# Nanobody recognition of a helical surface on a phage tail protein

An aspartate projects from a helix of the target, a phage tail protein from Budviciaceae, with leucines on one side of it and a glutamate and an arginine on the other. The binder modelled against this surface is a nanobody. All structures and binding effects described here are predictions rather than measurements, and experiments might show otherwise.

Target sequence: MPLQPHKSNEIRFSMKSLKEQLLTPTKSAVKKNILGADVFIRRLTAQELLDYDEQAERIRESGTAQQQSVHSVEFILNALVDADGNALPVGDLPSAMELLAVHDNPALVDALVEVQKHSVIKIEEAEKNS

Starting nanobody: EVQLQASGGGFVQPGGSLRLSCAASGYIFFNSAMGWFRQAPGKEREFVSAIRRRSGDTTYYADSVKGRFTISRDNSKNTVYLQMNSLRAEDTATYYCAPALPGFFGESEKGYIYWGQGTQVTVSS

Modelled complex:
């Protein structure tokens, strides 16, 4: 039910609580060439980064080499989004095992590092100025 | 914003000791692994030592410093230390500390970021 026309700012009259505003961050997507494809990547949340780091350590301590590789490649896949920062359709992405089957380790490591830097580094242009 | 302050460098005679400190701020979410690297003039930056928080005991050392250097961590101060004993002239370098990217723990500097300014260690008579 549209309450009333109001220029382009109709939604402001239904503003969410401060709590809801703080829990609704702006989505973002940055275009990158990853593993030979032009893709969009997002930044993972602080909780996602903590969970990834804890799981990576558990796998390193008691997991197989395959589990370690899959977990690392899954970080790359989890960061991929559409141009608007939304989740990609189910089936649009390969599995981690499919990526492991076709890419060498240096390529996968380089991709992983680039995607992870985007989640950790705030100022990327400072790195370009040598 | 991540900030890293390495300190404790100085001049020391061969056989002497120094203790380096690296205090990190703004890096609360990646406080799982920290590494020390060094670079002598005209040489490439090389790995020295790393420590992982999760197990509390996991440490790693380059062969050239093993047995002489000890890395430790005080998680309450978010600080990593490098105790350097039996120093040699070839240990002269600028020492840098850096946090590891999520899931990294190894010798490759590709997995470390936010290198800071470093602290100079000079070993000479």
């Amino acid at each position: 039910m549209p309450l009333q026309p109001h220029k382009s700012n109709e939604i402001r009259f239904s503003m969410k609580s401060l709590k809801e505003q703080l829990l609704t961050p702006t989505k973002s997507a940055v275009k990158k060439n990853i593993l030979g494809a032009d893709v969009f990547i997002r930044r993972l949340t602080a909780q996602e980064l903590l969970d990834y780091d804890e799981q990576a350590e558990r796998i390193r301590e008691s997991g197989t080499a395959q589990q370690q590789s899959v977990h690392s490649v899954e970080f790359i896949l989890n960061a991929l989004v559409d141009a608007d920062g939304n989740a990609l359709p189910v089936g649009d992405l390969p599995s981690a095992m499919e990526l492991l089957a076709v890419h060498d380790n240096p390529a996968l490591v380089d991709a992983l590092v680039e995607v992870q830097k985007h989640s950790v580094i705030k100022i990327e242009e400072a790195e370009k100025n040598s | 914003e991540v900030q890293l302050q390495a300190s404790g460098g100085g001049f020391v005679q061969p056989g002497g000791s120094l203790r380096l400190s690296c205090a990190a701020s703004g890096y609360i979410f990646f406080n799982s692994a920290m590494g020390w690297f060094r670079q002598a003039p005209g040489k490439e930056r090389e790995f020295v030592s790393a420590i992982r928080r999760r197990s509390g005991d996991t440490t790693y050392y380059a062969d050239s410093v093993k047995g002489r250097f000890t890395i430790s961590r005080d998680n309450s101060k978010n600080t990593v230390y490098l105790q350097m004993n039996s120093l040699r002239a070839e240990d002269t370098a600028t020492y840098y500390c850096a946090p590891a990217l999520p899931g990294f723990f190894g010798e490759s500097e590709k997995g470390y970021i936010y290198w800071g300014q470093g602290t100079q260690v000079t070993v000479s008579s």

Numbering is sequential along each chain, without an antibody scheme, and residues belong to the binder unless marked as the target's. The aspartate, target D53, initially forms hydrogen bonds with S32 in the binding loop CDR1 and with the backbone of G103 in CDR3. Each step modifies the template, meaning the best design so far, and is compared with it.

## The loops around target D53

For the F29Y+R54Y+G103R variant, predicted affinity falls relative to the starting design, which remains the template. In that design, F29 rests against target L50, R54 forms a salt bridge with target E61, and the G103 backbone bonds to target D53 and R60. The variant cannot be placed reliably. The lost charge pair or crowding at the glycine could be responsible.

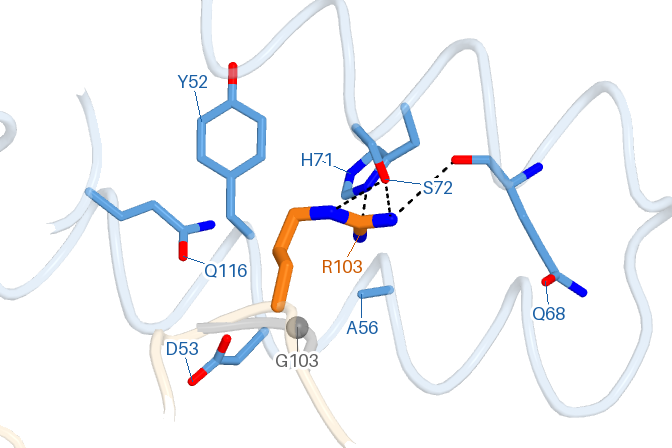
G103R near target Y52, D53, A56 and Q116, with the old side chain gray, the new one orange and target residues blue. Dashes in these pictures mark polar contacts in a single prediction; the text counts only contacts that most of the models share.

Should the binder carry N31F, its affinity is expected to rise, and this variant becomes the template. Neither residue at position 31 keeps a stable contact, so the benefit appears indirect. Elsewhere, F104 settles against target V109 and F105 against target A56 and E57. R52 moves clear of the like-charged target R60, while P102 leaves target Y52.

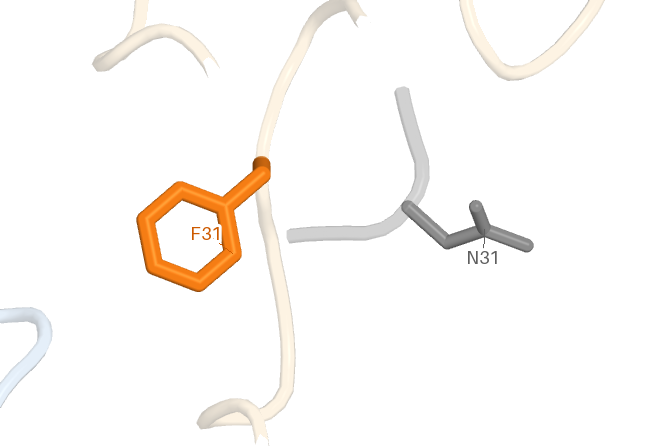
N31F, with the old binder laid onto the new pose and no target residue close enough to draw.

Under I28T+R52S+R54K, predicted affinity goes down, and the template is kept. There, I28 lies against target I121, R52 pairs with target D53 and E57, and R54 reaches target L50 and D53. The variant has no dependable pose. Serine cannot replace the salt bridges of R52, which is one plausible cause.

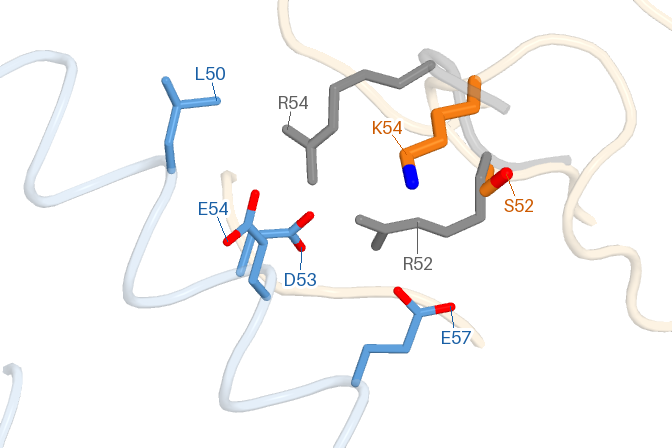
R54K and R52S beside target L50, D53, E54 and E57, with the variant laid onto the earlier pose.

## CDR3 and its neighbours along the target helices

Making L101A+F104W+F105Y sends predicted binding down sharply. In the template, L101 covers target V113, Q116 and V120, F104 meets target V109, L112 and V113, and F105 lies along target A56, E57 and R60. No trustworthy pose emerges, but shrinking the leucine while enlarging both aromatic groups may spoil a largely hydrophobic fit.

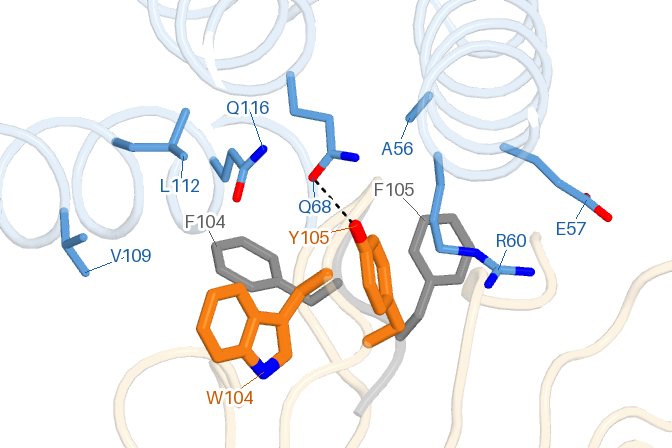
F105Y and F104W among target A56, E57, R60, V109 and L112.

For the R52S+L101Y+E107L variant, computed affinity falls steeply. The changes remove the charges that link R52 to target D53 and E57 and E107 to target R60, and put a ring where L101 meets target V113, Q116 and V120. With the new pose uncertain, these effects cannot be separated.

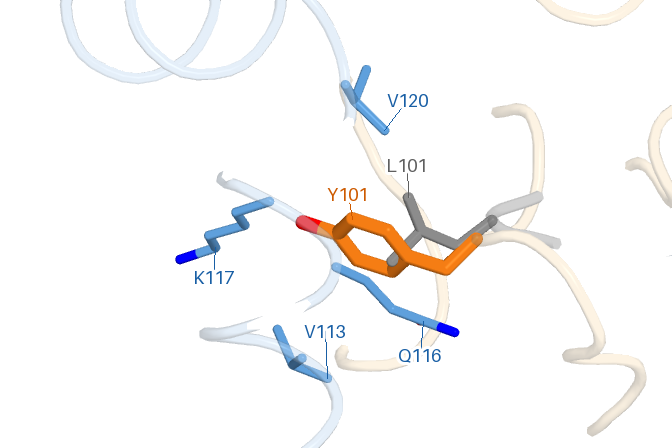
L101Y beside target V113, Q116, K117 and V120.

Should the binder carry R52H+L101S+F104H, its affinity is expected to drop far below the template's. Polar groups replace the hydrophobic side chains around target V113, and histidine, usually neutral, is a poor substitute for arginine beside target D53 and E57. Either could explain why no reliable complex is obtained.

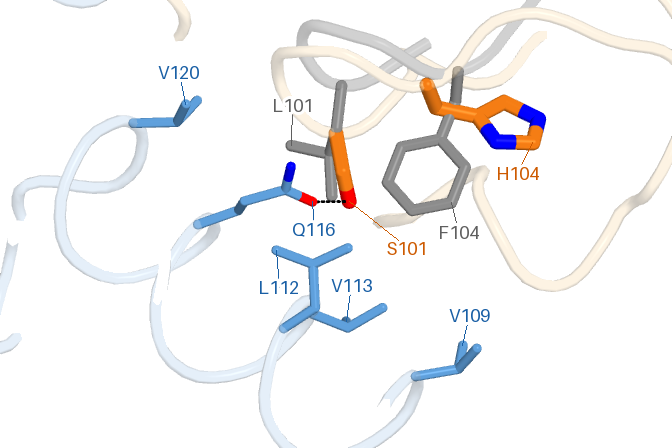
L101S and F104H with target V109, L112, V113, Q116 and V120.

Under S32N+R52S+F105P, modelled affinity goes down. S32 only grazes target D53 in the template, whereas R52 supplies salt bridges and F105 a broad face against target A56, E57 and R60. Those two look the likelier losses, although the variant's position is unresolved.

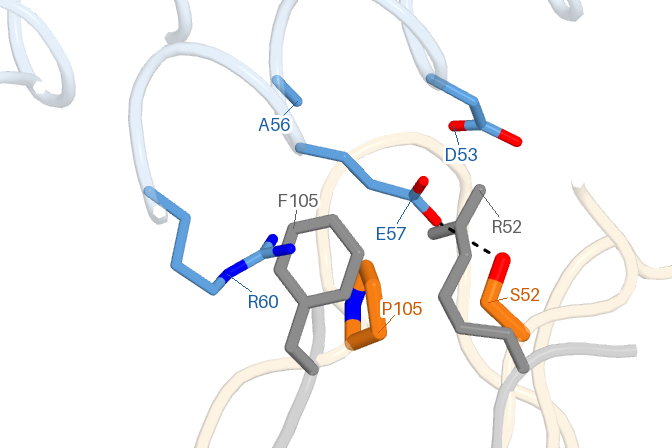
F105P and R52S near target D53, A56, E57 and R60.

If I113L is made in this binder, predicted binding goes down. I113 lies against target K117, and the leucine variant has no secure pose. The two side chains differ only in branching, so shape may matter in this setting, but the contacts do not show how.

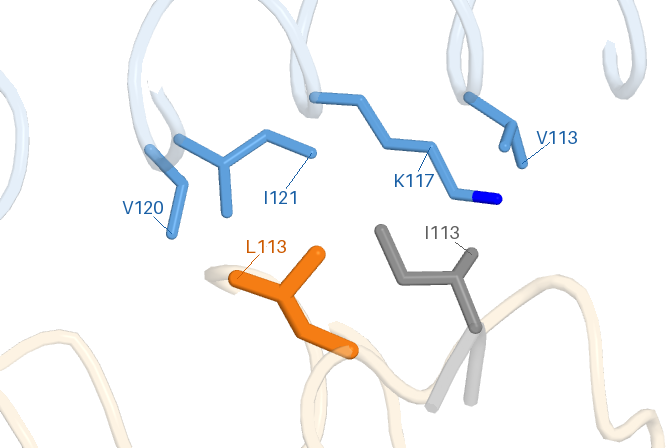
I113L beside target V113, K117, V120 and I121.

For the R52A+L101F+F105G variant, predicted affinity falls by a wide margin. Alanine cannot pair with target D53 or E57, glycine offers no side chain to target A56 and R60, and phenylalanine adds bulk near target V113. The pose is again uncertain, and any of these could contribute.

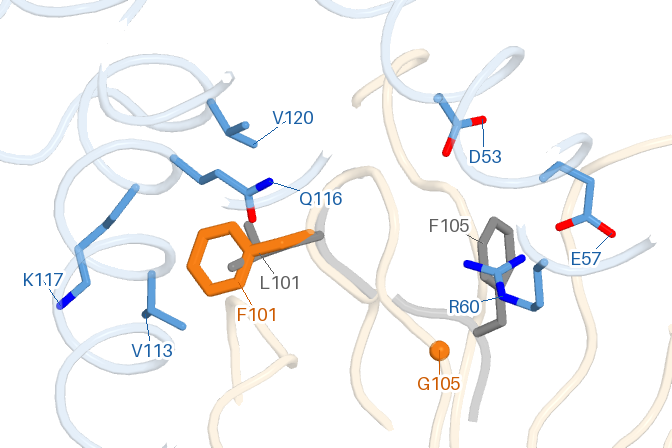
L101F and F105G with target E57, R60, V113, Q116 and V120.

Should the binder carry G103M, its affinity is expected to fall greatly. The template's glycine brings its backbone within hydrogen-bonding distance of target D53. The variant cannot be positioned with confidence, but this isolated change suggests that there is little room for a side chain, or that the loop needs a conformation suited to glycine.

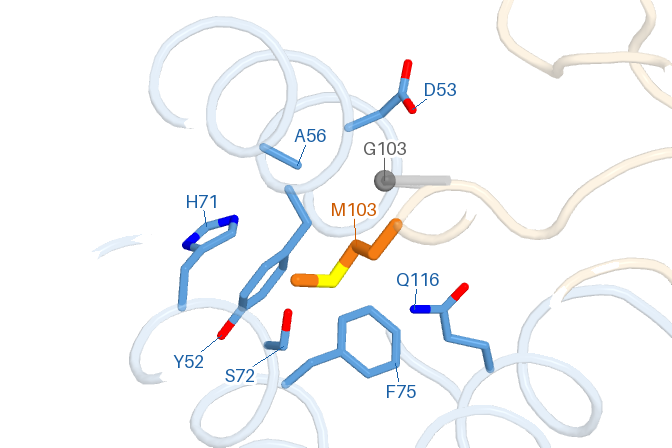
G103M among target Y52, D53, A56, H71, F75 and Q116.

Under E107W, computed affinity goes down. E107 forms a salt bridge with target R60, which the large, neutral tryptophan cannot reproduce. Losing that pairing is a reasonable explanation, though no dependable structure confirms it.

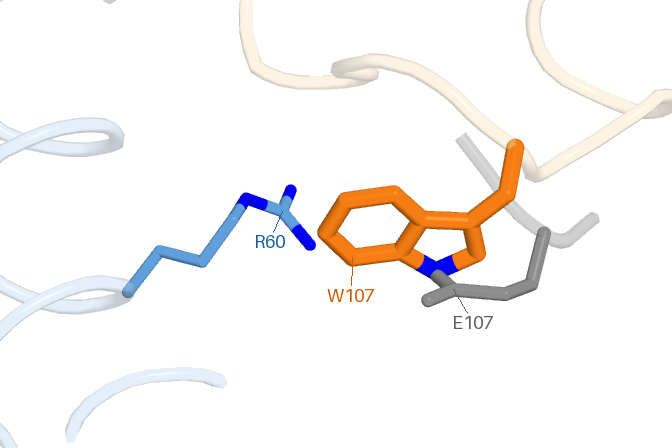
E107W next to target R60.

Making F104I lowers predicted binding substantially. In this template the ring rests on target V109, L112 and V113, while the variant's placement is unclear. Isoleucine is also hydrophobic, so its shorter, branched shape may fit this arrangement of the loop poorly. The N31F design remains the template.

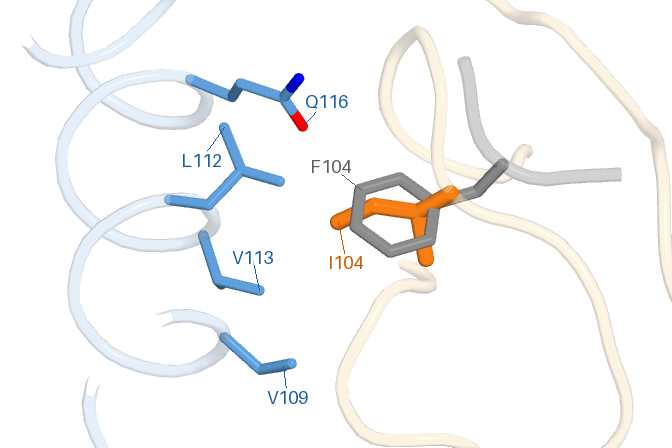
F104I near target V109, L112, V113 and Q116.

## CDR1 and the flanks of CDR3

For the F30W+F105T+I113T variant, predicted affinity falls. W30 loses the hold that F30 has on target L49 and L50. T105 keeps target R60 but gives up target A56 and E57, and T113 exchanges target K117 for a marginal contact with target I121. S32 gains a hydrogen bond to target D53, yet R54 loses its salt bridge there. Reduced hydrophobic contact probably contributes to the decline.

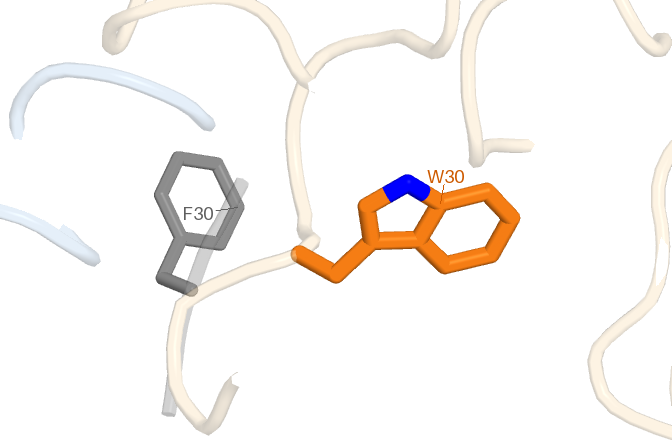
F30W, with the old binder laid onto the new pose and no target residue near enough to show.

Should the binder carry F30V+T58I+K110S, its affinity is expected to fall, so the template stands. V30 keeps target L49 and trades target L50 for target V120, while position 58 stays peripheral near target E57. S110 lacks the lysine's salt bridge to target D110 and its contact with target V109. The bridges from R54 to target D53 and from E107 to target R60 also disappear, suggesting a cost in charge pairing.

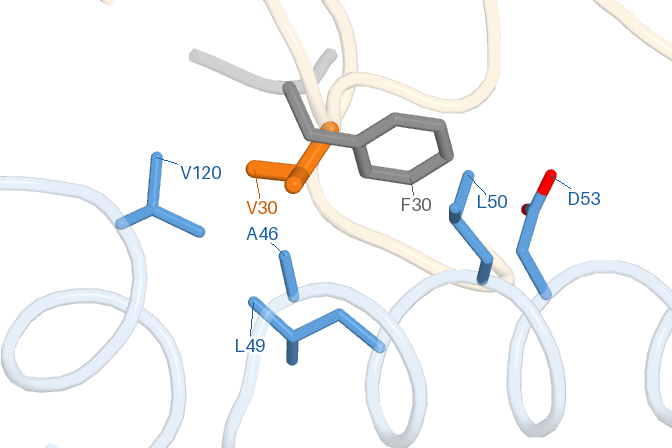
F30V among target A46, L49, L50, D53 and V120.

Under S32N+P102I+I113L, predicted affinity goes up, and all three changes enter the template. The pose shifts. I102 retains the proline's backbone hydrogen bond to target Q116 and now lies against target Y52 and D53 instead of target L49. L113 reaches target V113 as well as K117, and N32 gives up the serine's faint contact with target D53.

Elsewhere, F31 meets target L50 and V2 meets target I121, although R52 loses its bridge to target D53. Since I113L alone is predicted to be unfavorable, the leucine is either better suited to the shifted pose or outweighed by its companions.

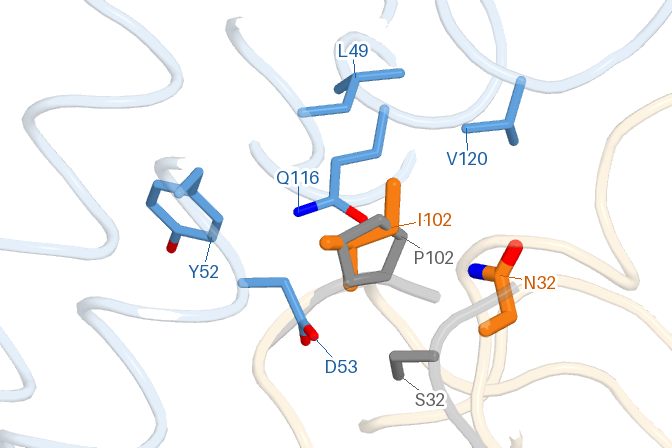
P102I and S32N with target L49, Y52, D53, Q116 and V120.

If I28T+F30Y+R54K is made, predicted binding goes up, giving a new template. Where I28 only brushes target V120 and I121, T28 forms a hydrogen bond between its backbone and that of target V120. Y30 reaches target L50, whereas F30 has no stable contact by this stage. K54 gives up the arginine's bridge to target D53, but R52 regains its own and R53 moves against the same aspartate. T28 and K54 also occur in the earlier, unfavorable combination with R52S, which casts suspicion on that serine, although the templates differ.

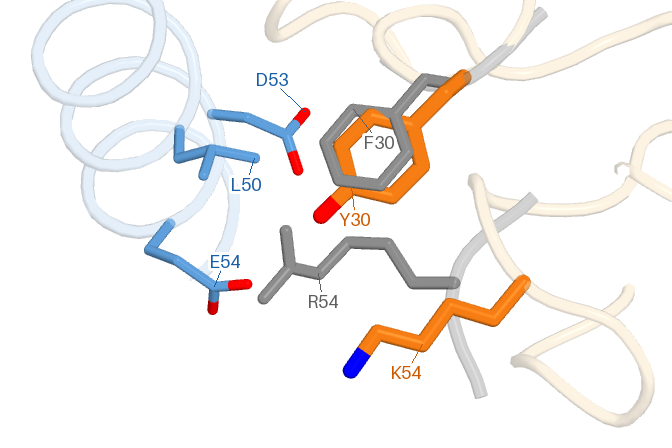
R54K and F30Y beside target L50, D53 and E54.

## CDR3 beside target R60 and V109

For the F104D variant, predicted affinity rises, and the change is carried forward. In the template for this step, F104 no longer sits on the hydrophobic patch and only skims target R60, as does D104. A negative charge near that arginine may be preferable to a little-used ring, though no salt bridge appears. The different surroundings could explain the contrast with F104I. Elsewhere, T28 adds a hydrogen bond to the backbone of target V120, and V2 replaces Y114 against target I121.

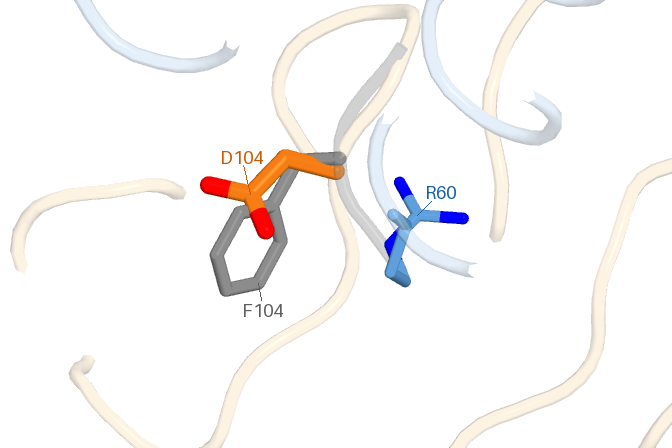
F104D next to target R60.

Should the binder carry K110A, its affinity is expected to hold about steady, and the template is retained. K110 now lacks its earlier bridge to target D110, and both lysine and alanine make only glancing contact with target V109 and V113. The side chain seems to contribute little in this pose.

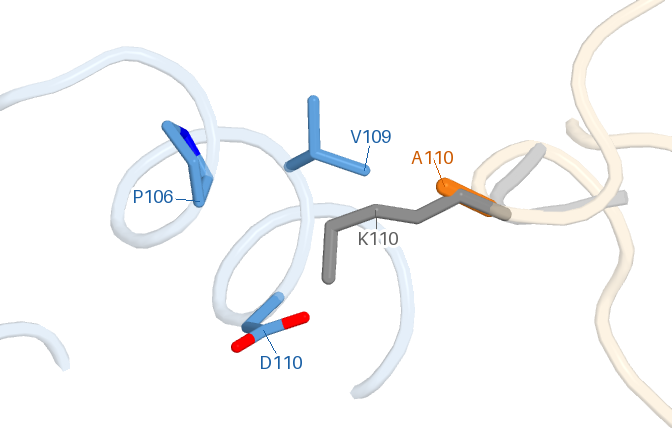
K110A near target P106, V109 and D110.

## The interface as a whole

The best design carries I28T+F30Y+N31F+S32N+R54K+P102I+F104D+I113L. It is predicted to bind far better than the starting nanobody, and its interface is modelled with confidence.

Final nanobody: EVQLQASGGGFVQPGGSLRLSCAASGYTFYFNAMGWFRQAPGKEREFVSAIRRKSGDTTYYADSVKGRFTISRDNSKNTVYLQMNSLRAEDTATYYCAPALIGDFGESEKGYLYWGQGTQVTVSS

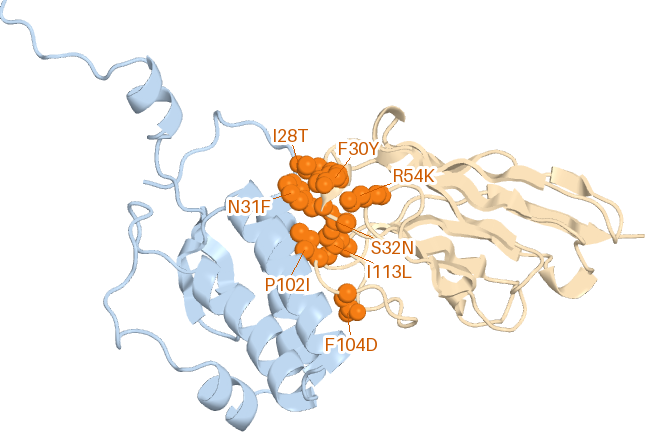
The final complex, with the target pale blue, the binder pale orange and side chains that differ from the start as orange spheres.

The predictions favor a binder that meets the acidic centre of the site with positive charge and surrounds it with hydrophobic contact. R52 pairs with target D53 and E57, and R53 with target D53, while the backbone of G103 bonds to target D53 and R60. Aliphatic side chains suit the adjoining surface, with L101 on target L112, V113 and Q116, I102 spanning target L49, D53 and Q116, and L113 on target V113 and K117.

Aromatic groups cover the margins: F31 on target A46, L49 and L50, F105 on target R60, Y114 on target K117 and Y27 on target V120. Near the end of the target chain, T28 and G26 form backbone hydrogen bonds with target V120 and K122, respectively, and V2 rests on target I121.

The predictions argue against a bulky side chain at position 103. Every variant that replaces R52, L101 or F105 also fares worse, although none tests those changes alone. Position 104 appears to depend on the pose: exchanging the ring for isoleucine is costly while it lies on the hydrophobic patch, whereas aspartate is favored once the position sits near target R60.